Substitutions in a minibinder against a Streptomyces ricin B lectin domain

The starting design was an 85-residue minibinder, modelled with several strands and a helix against a ricin B lectin domain-containing protein from Streptomyces. Nothing here was made or assayed, so all structures and binding effects are predictions.

Target sequence: MKLRSAIKAAGTIAAICTVGIATASPAAAITYETNHAVKQSVSPSWESPGWWNQSTVGSYNNAMVAFQSDGDKWWLLDGLIDGKSVAVKWWNYSGGQLIRQGVCISSNGAPSWAVCNKDYIESSEIYAQACLYDGDTGLYSKCNTAGFRFRADGTNT

Starting design: MRGFVVVKRTEDGYALEVYVKENGKNRKLFKAEKDLELLEETDEYIVYRAREPGSRLVADARFSRSIDNYPPGLESLAEVTIREE

In silico complex, binder last:
Amino acid sequence: MKLRSAIKAAGTIAAICTVGIATASPAAAITYETNHAVKQSVSPSWESPGWWNQSTVGSYNNAMVAFQSDGDKWWLLDGLIDGKSVAVKWWNYSGGQLIRQGVCISSNGAPSWAVCNKDYIESSEIYAQACLYDGDTGLYSKCNTAGFRFRADGTNT
Amino acid sequence: MRGFVVVKRTEDGYALEVYVKENGKNRKLFKAEKDLELLEETDEYIVYRAREPGSRLVADARFSRSIDNYPPGLESLAEVTIREE
């Protein structure tokens, strides 16, 4: 029965999947980078080049993150007086490979702007999600899972 | 067209600076203070329409009432869609 033999030949496809499974170990140890943002006395200068921004999921956009490519700075706006702060979860890719990952957390009280300084490879890609952060529980909420994708050098992907 | 609005508390209300991202740069399209149209107001948020005189461009900005308690010089930020009317 030739169709049932084709199902057995799906073992060739499974062998391709097996090769993929065999190459998935060992896990490369990518340190999870946790940074606490440092409160700033000023708001960002938005006329600088290379800004991206995202609010958390919700109807009030005073809980935001922005990335400044000049200096690789995460700016976090904790603008809601609701007992929660703001975080940005980020994943960094070079040549399609995850090379770094982490979070920048603002715990400076509302209202505030605060900064995490990073040093990403210029040509690398960043994927990021803005979240609310509960400092009492360590839990994230209202993460914008649509996310932001951009290159660290200030260009879109 | 996507953009963002910088919202600043003033003595008489709010000033909105509307930006668009073009060619990897932020460009200020306009600033509106006296040409703001209140669209919605609740206990939690305010929606204003910002329009530059002599322009068809508008932006509807939704922002938290928490800005009413901001110290002087602190700015809020809102994402917006910029359109023609």

The binder's Phe4, Val6, Tyr19 and Leu77 gathered around the target's Trp46. Its Glu44 and Tyr45 met the target's Tyr60, while Ser66, Asn69, Tyr70 and Leu74 lay along a surface formed by the target's Gly79, Ile81 and Pro111. Each variant was compared with its parent, the best design up to that point.

The first variant changed the binder's tyrosine 70 to tryptophan. This loop tyrosine had rested on the target's Gly79 and Pro111 and hydrogen-bonded to the Gly79 backbone. What followed for predicted binding was an enhancement. Trp70 still covered both residues and also reached the target's Leu77, while new hydrogen bonds appeared elsewhere. The broader ring probably buried more of this nonpolar patch. The variant became the parent.

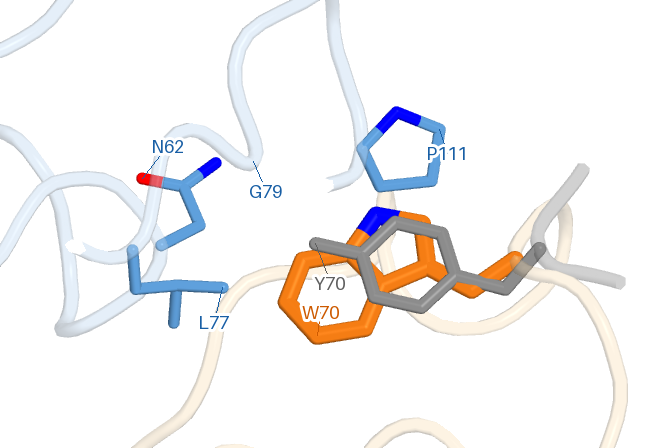
Tyrosine 70 to tryptophan beside the target's Leu77, Gly79 and Pro111, with the old side chain gray, the new one orange and target residues blue. In every panel, a dashed line is a polar contact in that particular model; the text follows the consensus of the predictions, so the two can differ.

Next came phenylalanine 4 to leucine, in the binder's first strand, where the ring had leaned on the target's Trp46. With it introduced, we saw looser predicted binding. Leu4 still touched Trp46, but the binder's Leu77 traded the target's Asn53 for Trp113, and its Asn26 lost a hydrogen bond to the target's Ser48 backbone. A smaller side chain may have supported this cluster less well. Phe4 stayed.

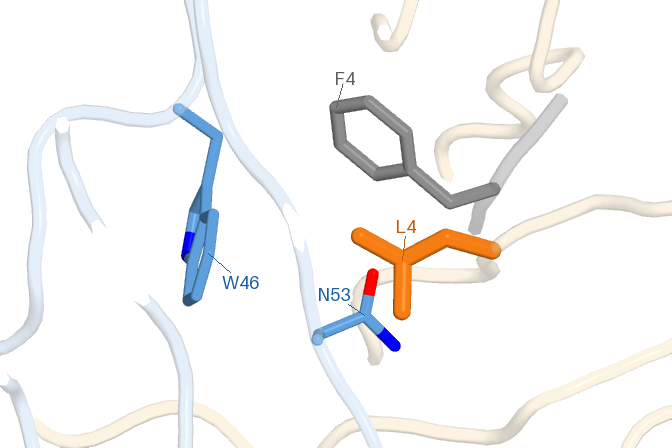
Phenylalanine 4 to leucine, with the target's Trp46 and Asn53.

Alanine 78 to glutamate altered a binder loop residue that had only grazed the target's Asn61. The computed result put the binder about level with the parent. Glu78 lay against Asn61, and the binder's Glu79 gained a hydrogen bond to the target's Asn53. Such polar contacts may only have repaid the cost of displacing water. The substitution was not kept.

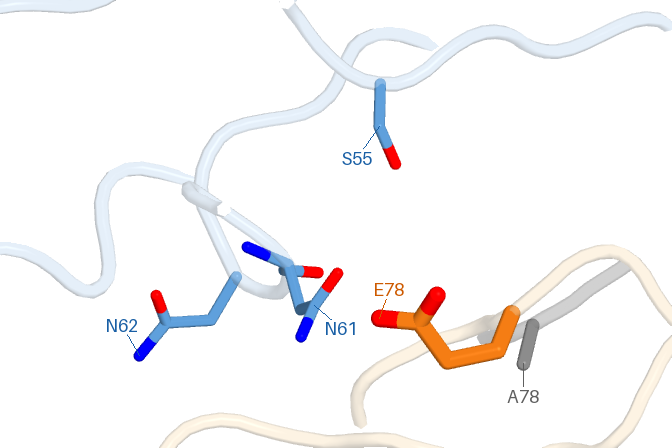
Alanine 78 to glutamate, with the target's Ser55, Asn61 and Asn62.

Leucine 74 to methionine fell in the binder's seventh strand, where leucine had touched the target's Pro111. My reading of the prediction was that it strengthened binding. Met74 extended across the target's Pro111, Ser112 and Trp113, although a few backbone hydrogen bonds disappeared elsewhere. A long, flexible chain with a polarizable sulfur plausibly suited the reach to the tryptophan. This became the parent, carrying Trp70 and Met74.

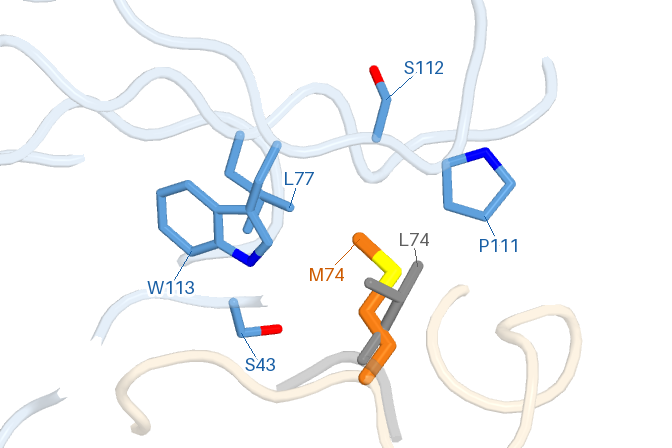
Leucine 74 to methionine, with the target's Pro111, Ser112 and Trp113.

The binder was then changed by serine 66 to glutamate together with glutamate 75 to tyrosine. Ser66, in the helix, had hydrogen-bonded to the target's Asn62 and Gly79 backbone. Glu75 had bonded to the target's Trp46 and, through its own backbone, to Ser43 and Trp113. What followed was a large impairment of predicted binding. Glu66 only brushed Gly79 and Ile81. Tyr75 contacted Ser43, Pro44 and Trp46, but its backbone bonds to Ser43 and Trp113 were gone. The lost bonds at either position could have been responsible, and both substitutions were dropped.

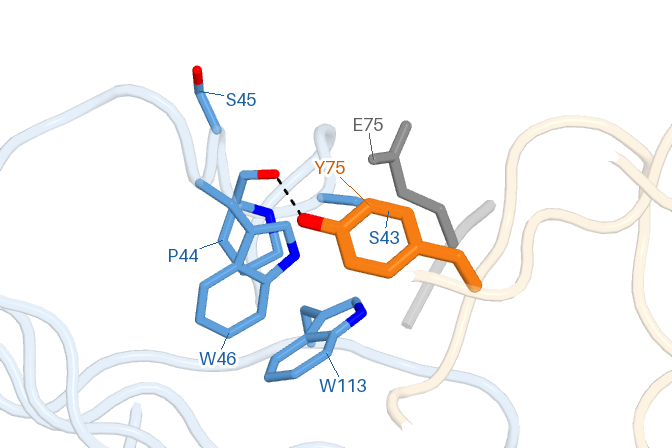
Glutamate 75 to tyrosine, with the target's Ser43, Pro44, Trp46 and Trp113.

The binder's leucine 77 to phenylalanine replaced a strand residue nestled among the target's Trp46, Asn53 and Met64, with a backbone hydrogen bond to Asn61. Once it was introduced, we saw much looser modelled binding. Phe77 had the same side-chain neighbors but lost the Asn61 bond. The rigid ring was probably too bulky for the space and displaced the backbone. Leu77 was retained.

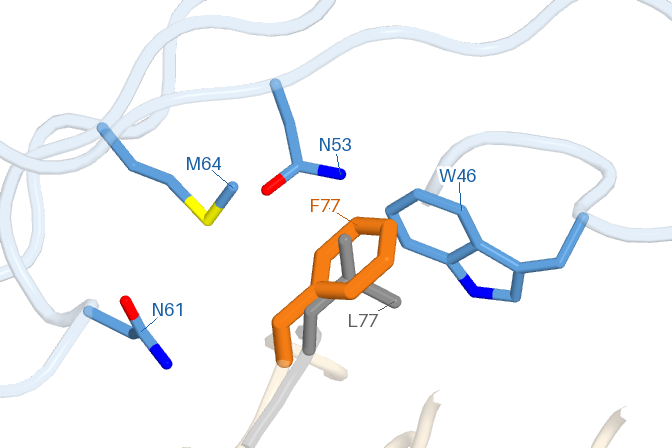
Leucine 77 to phenylalanine, with the target's Trp46, Asn53, Asn61 and Met64.

Another variant paired serine 64 to tyrosine with tryptophan 70 to valine. The binder's Ser64 had hydrogen-bonded to the target's Asn62, and Trp70 now touched the target's Asn62, Leu77, Gly79 and Pro111, bonding to the Gly79 backbone. The computed outcome was a binder likely far looser than the parent. No reliable pose emerged, so new contacts could not be read. Crowding at 64, an emptied patch at 70, or both might have been the cause. The parent stood.

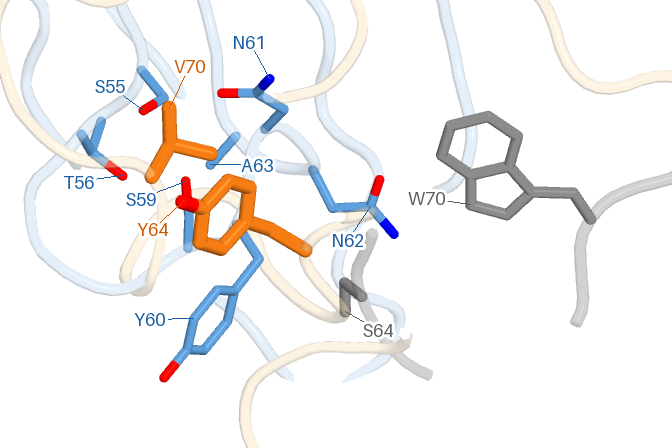
Serine 64 to tyrosine and tryptophan 70 to valine, laid onto the parent's pose near the target's Tyr60, Asn61 and Asn62.

Arginine 62 to glutamate reversed a charge in the binder's sixth strand, where arginine had lain against the target's Tyr60. I took the prediction to mean that it weakened binding. Glu62 still touched Tyr60, but the binder's Glu79 no longer did, and contacts with the target's Glu47 and Ile81 lapsed. An aromatic face generally suits a cation better than a carboxylate, which may explain the loss. Arg62 stayed.

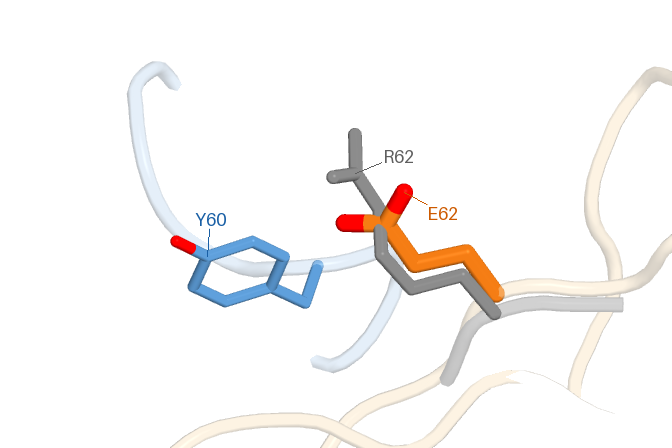
Arginine 62 to glutamate, with the target's Tyr60.

The binder was next changed by methionine 74 to threonine, at the residue spanning the target's Pro111, Ser112 and Trp113. Predicted binding suffered a large impairment. Thr74 reached only Pro111, and the neighboring Glu75 lost its backbone bond to the target's Ser43. Like leucine, threonine fell short of Trp113, which suggested that reach mattered here. Met74 was kept.

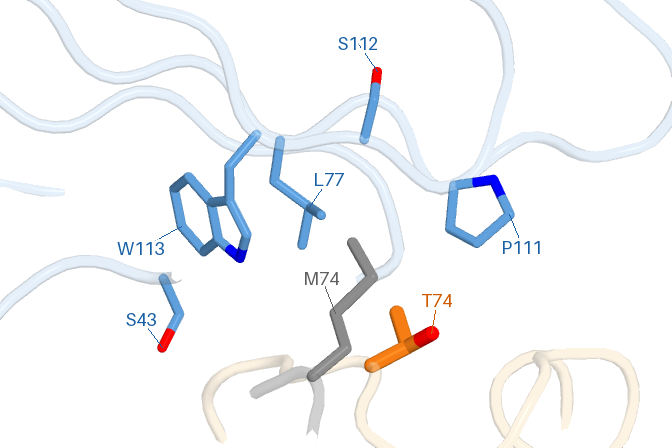
Methionine 74 to threonine, with the target's Ser43, Pro111, Ser112 and Trp113.

Tyrosine 45 to valine altered the binder's fifth strand, where the ring had met the target's Tyr60. With valine in place, we saw looser predicted binding. Val45 still touched Tyr60, but the binder's helix lost its bond to the target's Gly79 and its contact with Ile81. The smaller side chain may have let the binder settle differently, though the contacts did not show how. Tyr45 remained.

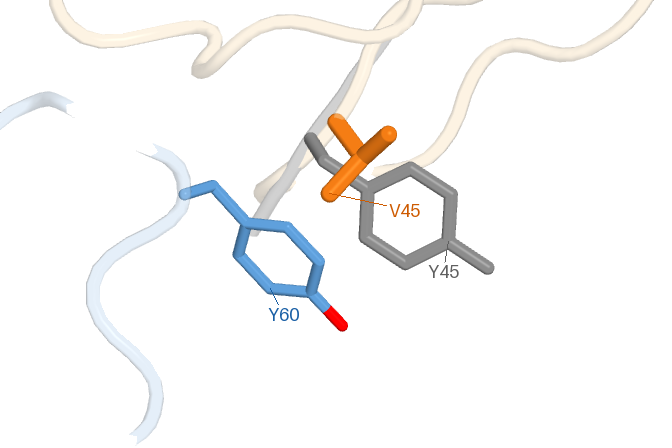
Tyrosine 45 to valine, with the target's Tyr60.

Glutamate 75 to tyrosine was then combined with alanine 78 to glycine. The binder's Glu75 had bonded to the target's Ser43, Trp46 and Trp113, while Ala78 had scarcely reached Asn61. The computed result was a binder likely much looser than the parent, with no dependable pose to inspect. Tyr75 had now appeared in two poor variants, but never alone, and glycine could also have made the loop too flexible. Neither was carried forward.

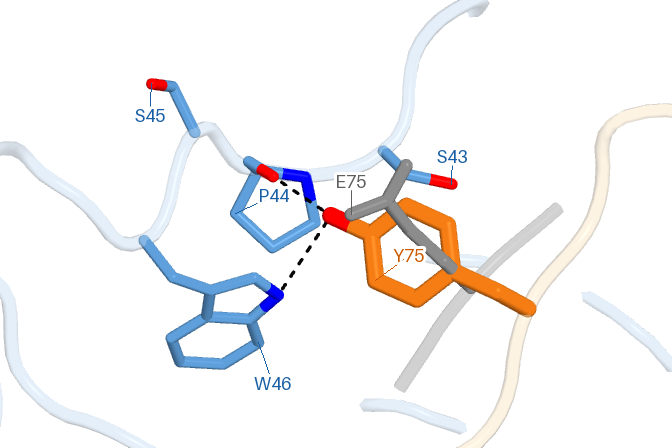
Glutamate 75 to tyrosine, with the target's Ser43, Pro44 and Trp46.

Glutamate 79 to phenylalanine replaced a residue in the binder's eighth strand that had rested on the target's Tyr60. My reading was that it weakened predicted binding. Phe79 touched both Tyr60 and Asn61, and the binder's Ser64 and Ser66 gained contacts too, so the contacts did not explain the decline. Glu79 stayed.

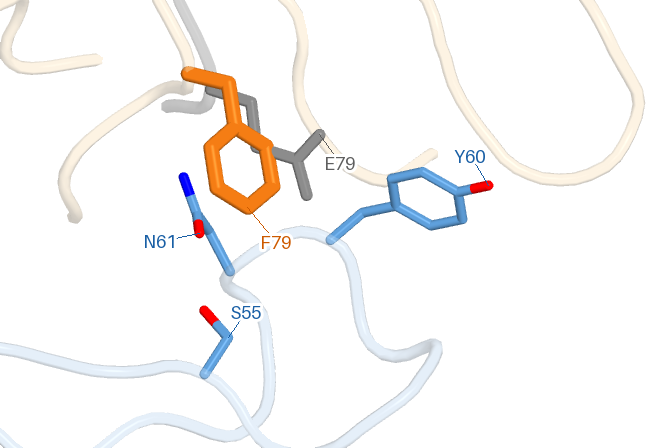
Glutamate 79 to phenylalanine, with the target's Tyr60 and Asn61.

The binder was changed by serine 66 to asparagine together with glutamate 75 to serine. Ser66 had bonded to the target's Asn62 and Gly79, and Glu75 to its Ser43, Trp46 and Trp113. What followed was a large enhancement of predicted binding. Asn66 hydrogen-bonded to the target's Asn61 backbone and lay against Leu80. Ser75 gave up the Trp46 bond but kept both backbone bonds. The amide may have fitted better, or serine may have avoided burying a charge, and the pairing left the credit unassigned. Both entered the new parent.

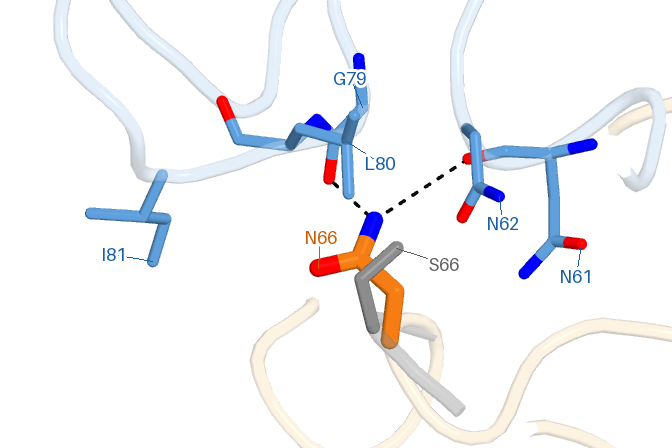
Serine 66 to asparagine, with the target's Asn61, Asn62, Gly79 and Leu80.

Valine 6 to phenylalanine enlarged a first-strand binder residue that had touched the target's Trp46. When it was introduced, we saw much looser predicted binding. Phe6 met Trp46, but the binder's Phe4 lost its hold there, and Ser64 and Trp70 lost contact with the target's Asn61. The added ring seemed to crowd its neighbor out. Val6 was retained.

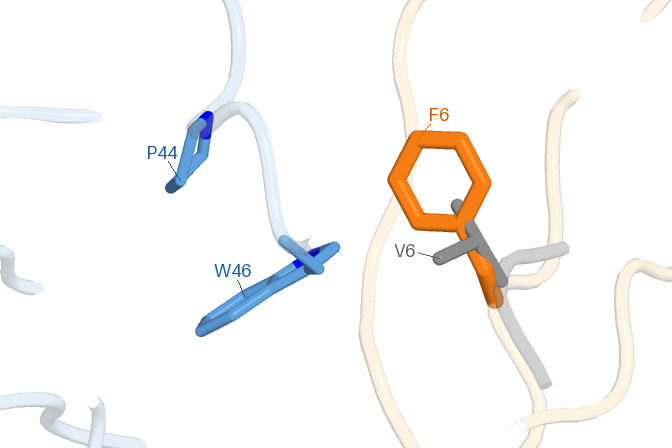
Valine 6 to phenylalanine, with the target's Pro44 and Trp46.

Asparagine 66 to phenylalanine replaced the binder's helix residue that had bonded to the target's Asn61 backbone and touched Leu80. The computed outcome was a binder likely looser than the parent. Phe66 lay against the target's Asn62 and Leu80 but could offer no side-chain hydrogen bond, which probably cost more than the extra bulk returned. Asn66 stayed.

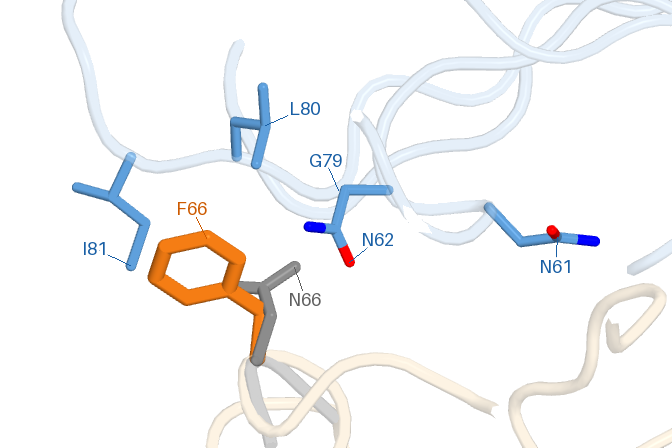
Asparagine 66 to phenylalanine, with the target's Asn61, Asn62 and Leu80.

The best design overall carried Asn66, Trp70, Met74 and Ser75. It was predicted to bind far better than the start, with a confidently modelled interface.

Final design: MRGFVVVKRTEDGYALEVYVKENGKNRKLFKAEKDLELLEETDEYIVYRAREPGSRLVADARFSRNIDNWPPGMSSLAEVTIREE

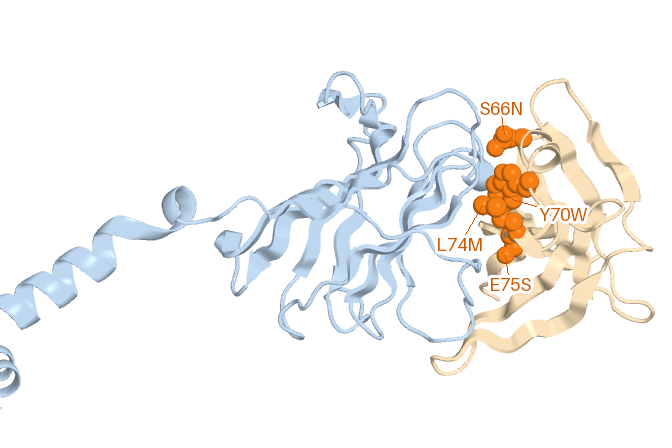
The whole final complex, with the target pale blue, the binder pale orange and the side chains that differ from the start as orange spheres.

Against this target, the predictions favored a broad aromatic at binder position 70, over the target's Leu77, Gly79 and Pro111, and a long, flexible hydrophobe at 74 reaching its Trp113. Around the target's Trp46 they favored the binder's Phe4, Val6 and Leu77, and disfavored shrinking the first or enlarging the other two. Small, neutral hydrogen-bonding residues suited binder positions 64 and 66, facing the target's Asn61 and Asn62. Serine at 75, with its backbone bonded to the target's Ser43 and Trp113, was favored in company with Asn66, while tyrosine there remained suspect. On the side facing the target's Tyr60, the predictions favored keeping the binder's Tyr45, Arg62 and Glu79 and avoiding valine, glutamate and phenylalanine, respectively, at those positions.